# Tuning a minibinder against phosphopantetheine adenylyltransferase

The target is phosphopantetheine adenylyltransferase from Alphaproteobacteria: MLKGFYPGSFDPLTFGHLDIITRGLSLVNSLVIGVGVSATKKPIFTIEERLEMISLEISNCLPDQVDKVQVVAFEGLMVHAAEQYGANVILRGLRNTGDFNYETQMANINRQTSSPVETVFLAASPEISHISSTQVRQIAQLKGDVSMFCPTSICEKLKAKLN

The starting design is an 82-residue minibinder: SYEDLFEELIKNKEVRKIFNKDPDKLGELFAAFSDSDDDDDDEKLFELAEFILEFAKKGNEEGLKEALAAFAKFLGIDFDFQ

The predicted pose of the binder on its target:
């Protein structure tokens, strides 16, 4: 009945993303994870790599809910992608006041599209609110340990990609 | 690609019209976008850039102004739209 759309770059997927996915699945009957093709200036992973990495971690972390999750690439507006996949809501995570300020402006902008898709916000859990893909990439580029921020499979792919 | 999206933004006639009275501000905006190095910021800026292009394509001046204002504000650049 209720279908969610969770957009992002996922370059790479972090525990912060997994927290939102897990909690989002308690609110919706099914979830489409939308990976933006042009989501960063300097992507570390190809779109295909990001899709595969997310799918693997969903199977590992949420084996009983794999049937409820679809992982797709999208281009253009997130509201149009959400509509394309029949989603009723877009899920967004809020880590801090900066995210809140951005998302309130985005709500006004979304009204200009006349899309019927609603946006639902989940406040980040305190223990993972500091995690971002940017932080992960920066630490990994300095040969630092990112295991507190990402699953092991992603840490290994970062290490291999950034050697 | 980033370069394709960026080039499309700076060449867009409807975007250029908004900055007709202050073309230096348009340059300042895109220089700040190019200099941004936070991937979380990139996601938000790319989301806004897609809205800017869509509203320009559709001729939605109010949406275009709101998306540009959000884009500029996110980059810390003062720009007043009516």

The site runs from the target's Ser38–Lys41 loop, past Gly8, Ser9, Met78 and Arg92, to a helical face bearing Tyr102, Met106 and Ile109. The binder lays helix 4 across it, with helix 5 alongside. All structures and outcomes here come from a prediction model, not from measurement, and real binding may differ.

Each variant is compared with the parent sequence, the best design so far. Edits are always to the binder.

## 1. D40V/D42F/E54K

With D40V/D42F/E54K, all in helix 4, predicted binding is weaker. Val40 gives up the aspartate's salt bridge to target Arg95 and its backbone hydrogen bond to Thr134. Phe42 still touches target Lys41 but cannot pair with its charge, while Lys54 stays against target Leu77 and reaches His80. The lost polar contacts probably outweigh this addition.

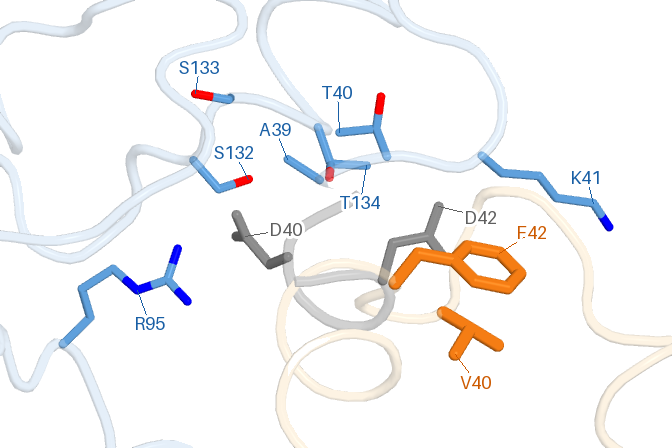
D42F and D40V near target Lys41, Arg95 and Thr134, with old side chains gray, new ones orange and target residues blue. These views use one predicted model apiece and draw its polar contacts as dashes; some don't hold up in repeat predictions, and the text doesn't count them.

## 2. F33D/E47M

F33D/E47M is predicted to destabilize the complex. In helix 3, Asp33 keeps a backbone hydrogen bond to target Lys41 but loses the ring's packing. In helix 4, Glu47 formed a salt bridge with target Arg92 and a hydrogen bond with Tyr102. Methionine drops both and retains only the contact with target Met78, apparently getting little in return.

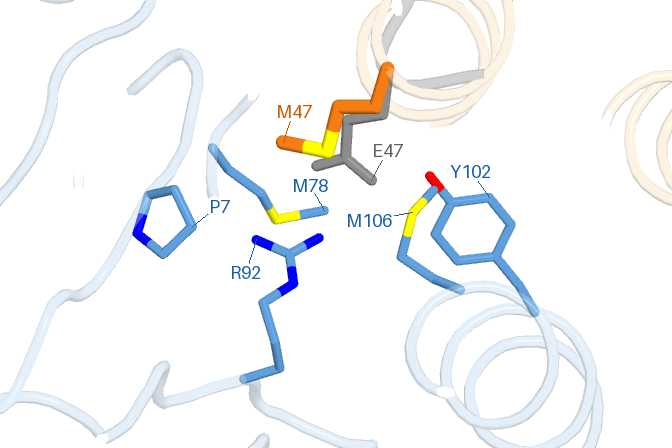
E47M beside target Met78, Arg92 and Tyr102.

## 3. E47W/E66M

E47W/E66M is computed to be favorable and becomes the parent sequence. Tryptophan also sacrifices the glutamate's polar bonds, but its broad ring spreads over target Pro7, Gly8, Phe74, Met78 and Arg92. In helix 5, Met66 rests on target Asn108 and Gln112, which glutamate only grazed. Added packing at either position may explain the gain.

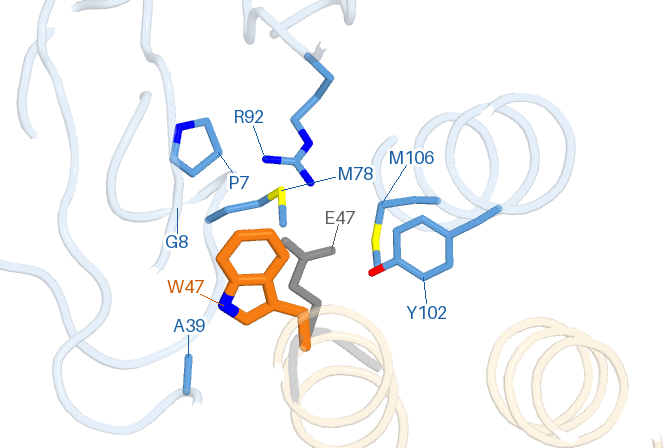
E47W among target Pro7, Gly8, Met78 and Arg92.

## 4. F51L/E62K

Predicted affinity increases with F51L/E62K, and both edits are carried forward. Leu51, in helix 4, keeps target Leu77, Met106 and Ile109 but releases Val79, Asn110 and Thr113. In helix 5, Lys62 turns a glancing contact with target Gln112 into a firmer one. Leucine may fit the greasy patch more comfortably than phenylalanine, though the lysine could equally be responsible.

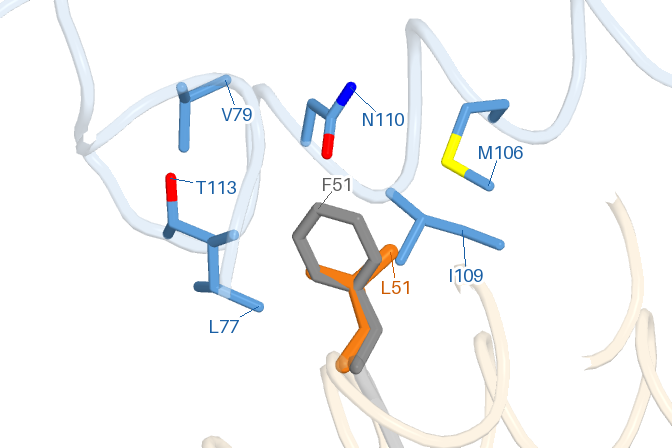
F51L facing target Leu77, Met106 and Ile109.

## 5. E3D/F55Y

E3D/F55Y is expected to hurt. Asp3, in helix 1, loses a faint contact with target Lys41. Tyr55, in helix 4, preserves the packing on target Ile109, Gln112 and Thr113 and adds hydrogen bonds to the target backbone. Elsewhere, binder Asp42 loses its hydrogen bond to target Lys41. The contacts give no clear explanation, although burying a hydroxyl can cost more than its bonds repay.

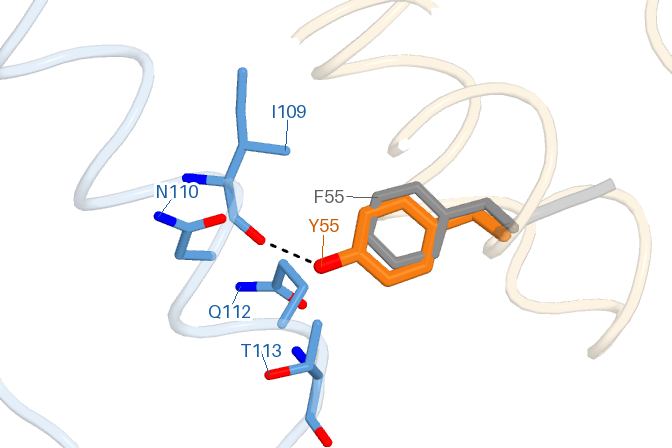
F55Y next to target Ile109, Gln112 and Thr113.

## 6. K25A/K44R/L48V

For K25A/K44R/L48V, predicted binding is weaker. Position 25, in helix 3, has no lasting target contact either way. In helix 4, Arg44 behaves much like lysine, pairing with target Asp99 near the like-charged Arg95. Val48 keeps target Met106 but no longer reaches Tyr102. Shorter than leucine and less suited to a helix, valine is a plausible culprit.

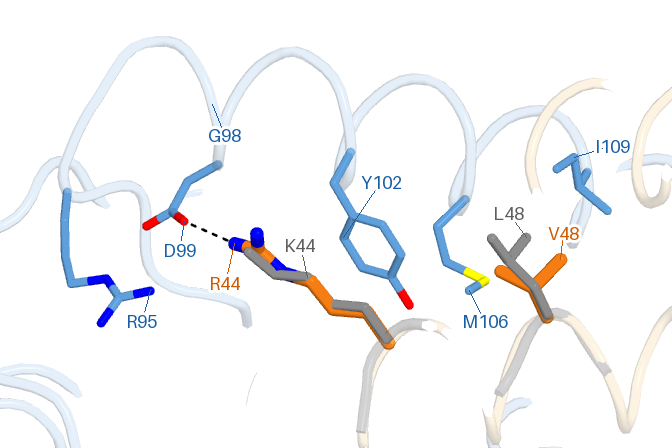
K44R and L48V near target Asp99, Tyr102 and Met106.

## 7. W47F/L51R

Predicted affinity decreases sharply with W47F/L51R. The smaller ring at 47 holds target Met78 but loses Pro7, Gly8 and Arg92. Arg51 brings a charge among target Leu77, Val79, Met106 and Ile109, with no salt bridge to offset it. Both edits could contribute.

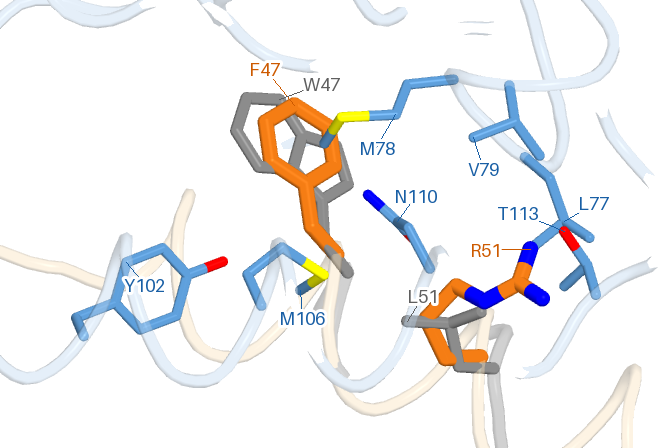
W47F and L51R near target Leu77, Met78 and Met106.

## 8. L48E/E54T/A67L

L48E/E54T/A67L is computed to be strongly unfavorable. The model cannot place this binder reliably, so its new contacts are unknown. In the parent sequence, Leu48 lies against target Tyr102 and Met106, Glu54 touches target Leu77, and Ala67 of helix 5 just brushes target Ile109. A charge at 48 or extra bulk at 67 might disrupt that arrangement.

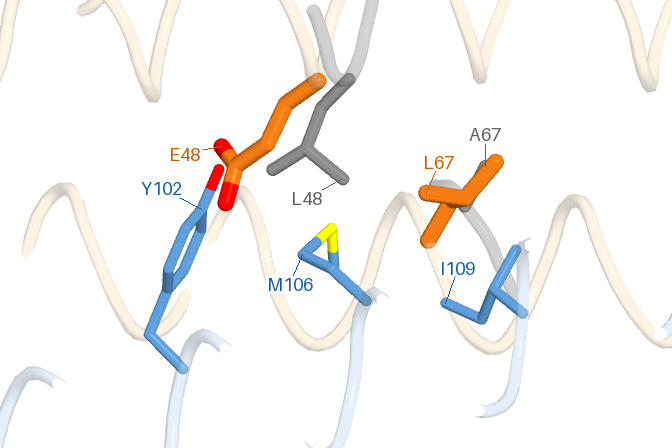
L48E and A67L with target Tyr102, Met106 and Ile109.

## 9. Y2N/L51H

Y2N/L51H is predicted to destabilize the complex. Asn2, in helix 1, keeps target Lys41 but loses the tyrosine's contact with Thr40. His51 retains leucine's partners and adds a hydrogen bond to target Asn110. As with arginine, a polar group may be a poor match for this hydrophobic patch, though the edit at 2 clouds the comparison.

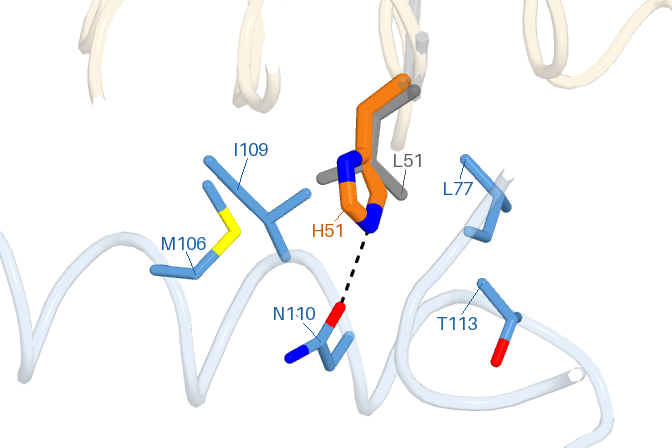
L51H among target Leu77, Met106, Ile109 and Asn110.

## 10. Y2R/A67P

With Y2R/A67P, predicted binding is much weaker. Arg2 loses target Thr40 and sits against the like-charged Lys41, while binder Asp42 lets go of both. Pro67 touches target Ile109, but proline lacks the backbone NH that helical hydrogen bonding needs and may distort helix 5.

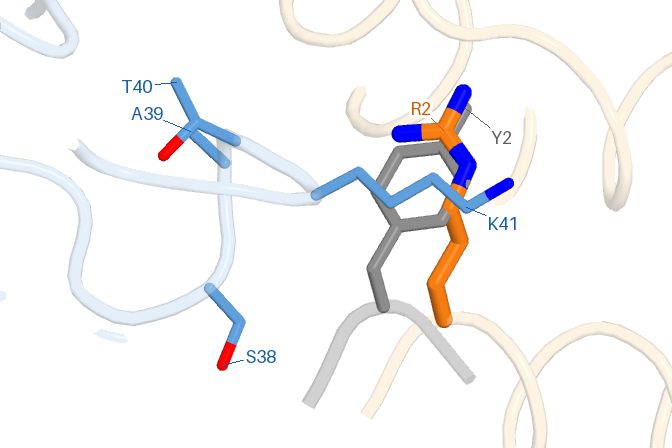
Y2R beside target Thr40 and Lys41.

## 11. L26A/K44R/W47E

L26A/K44R/W47E is expected to hurt. Position 26, in helix 3, makes no stable target contact, and Arg44 reproduces lysine's interactions. Glu47 regains its bonds to target Arg92 and Tyr102, but the packing on Pro7 and Gly8 disappears, as does binder Glu43's salt bridge to target Arg92. This suggests that tryptophan's coverage is worth more, although trimming Leu26 could also loosen the binder's fold.

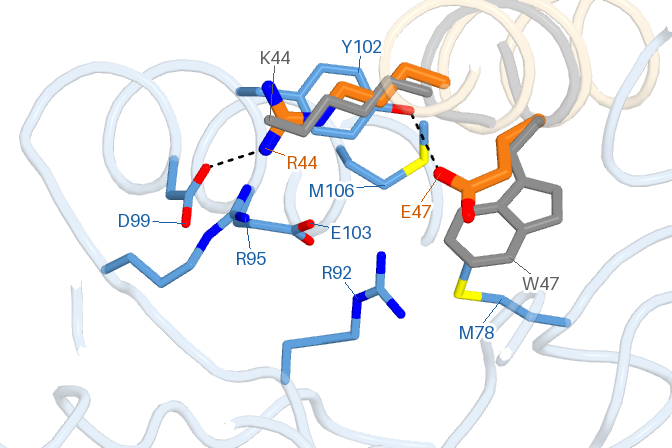
W47E and K44R near target Arg92, Asp99 and Tyr102.

## 12. F46S/A70L/F74V

Predicted affinity increases with F46S/A70L/F74V, making this the new parent sequence. In helix 5, Leu70 settles against target Tyr102, Gln105 and Ile109, a surface alanine hardly reached, and the smaller Val74 still touches target Tyr102. In helix 4, Ser46 keeps target Ala39 but leaves Ser38, and binder Lys44 loses both its salt bridge to target Asp99 and its proximity to Arg95. Better filling at 70 is a likely contributor, but no variant isolates it.

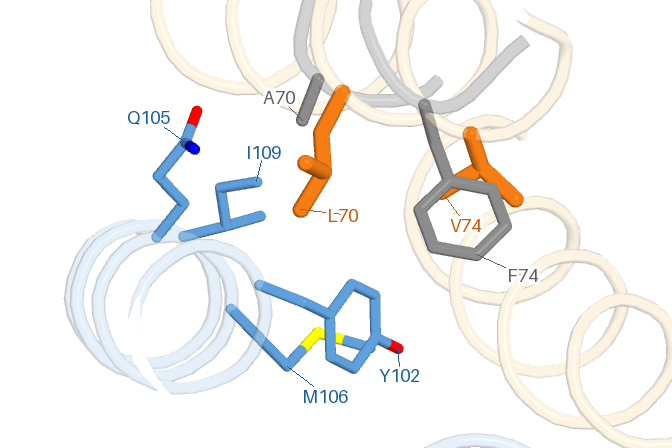
A70L and F74V facing target Tyr102, Gln105 and Ile109.

## 13. D24A/K44R

D24A/K44R leaves predicted binding about the same, so the parent sequence stays. Position 24, in helix 3, does not engage the target. Arg44 restores the salt bridge to target Asp99 but also approaches the positive Arg95, and the two effects may cancel.

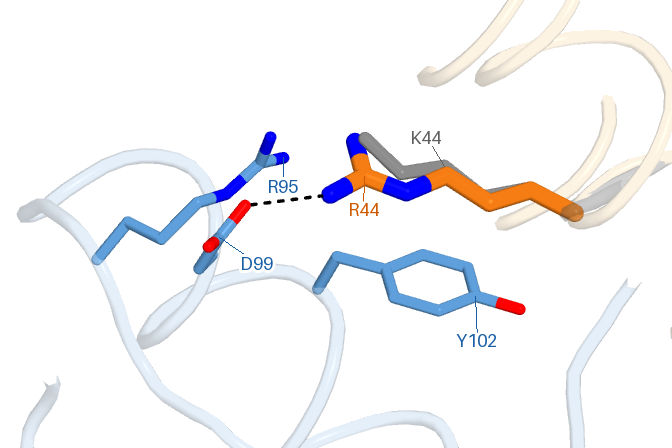
K44R near target Arg95, Asp99 and Tyr102.

## 14. R16E/K44R/K73E

R16E/K44R/K73E is computed to be roughly neutral and is not kept. Position 16, in helix 2, has no settled target contact, and Arg44 again meets both charges. In helix 5, Glu73 hydrogen-bonds to target Asn101 and Gln105, where lysine only skimmed Gln105. Such bonds may gain little over bonds to water.

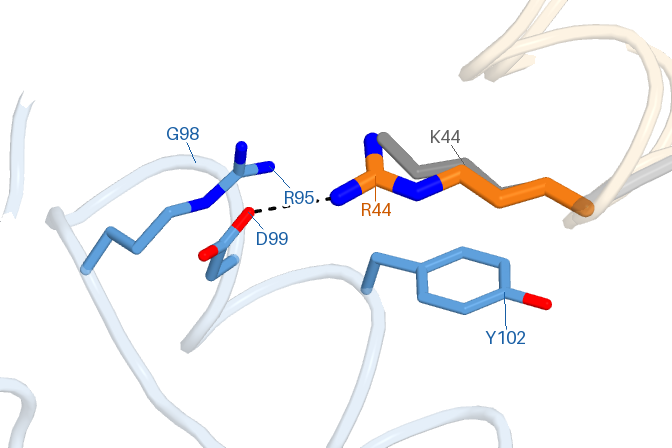
K44R with target Arg95, Asp99 and Tyr102.

## 15. L48R/L70M

L48R/L70M is predicted to destabilize the complex severely. Arg48 trades leucine's packing on target Met106 for a hydrogen bond to the Tyr102 backbone. Met70 shifts from target Tyr102 toward Met106, and binder Lys62 and Met66 lose contact with target Gln112 and Asn108, respectively. A charge at 48 again looks ill suited, though methionine may share the blame.

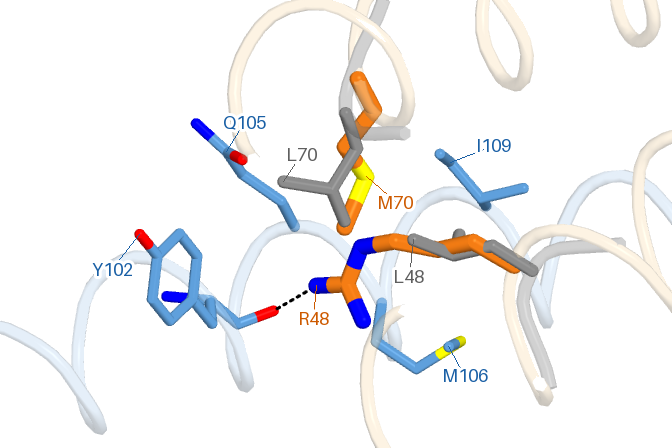
L70M and L48R near target Tyr102, Gln105, Met106 and Ile109.

## The resulting design

Variant 12 is the best overall, carrying F46S/E47W/F51L/E62K/E66M/A70L/F74V: SYEDLFEELIKNKEVRKIFNKDPDKLGELFAAFSDSDDDDDDEKLSWLAELILEFAKKGNEKGLKMALALFAKVLGIDFDFQ

Its predicted binding is far stronger than the starting design's, and its interface is modelled with confidence.

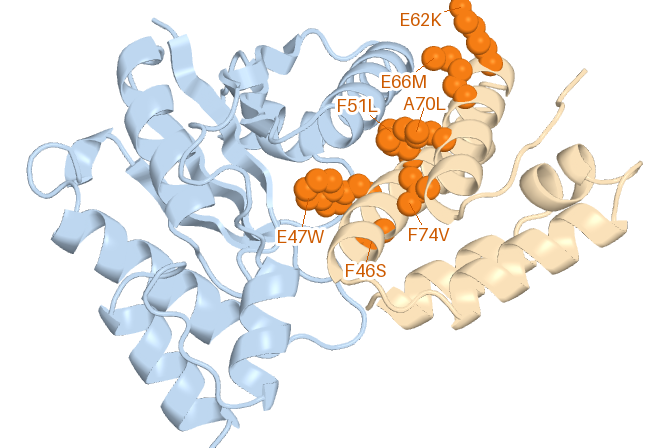
The final complex, with the target pale blue, the binder pale orange and side chains that differ from the start as orange spheres.

## What this target wants

Because the edits came in groups, preferences at single positions are inferences. The predictions favor a nonpolar center on helix 4: a broad tryptophan at 47 over target Pro7, Gly8 and Met78, leucines at 48 and 51 against target Met106 and its neighbors, and phenylalanine at 55 by target Ile109. On helix 5, they favor Met66 and Leu70 along the target's Tyr102–Gln112 face, with Lys62 beside target Gln112. Smaller side chains are accommodated at 46 and 74.

Around this center, the predictions favor keeping Tyr2 and Asp42 against target Thr40 and Lys41, and Asp40 by target Thr134. Binder Asp39 and Glu43, never edited, pair with target Arg137 and Arg92.

The changes to avoid, as modelled, are charged or shorter residues at 48, polar ones at 51, smaller ones at 47, and leucine or proline at 67. Extra polar bonds from 44, 55 or 73 bring no evident predicted benefit.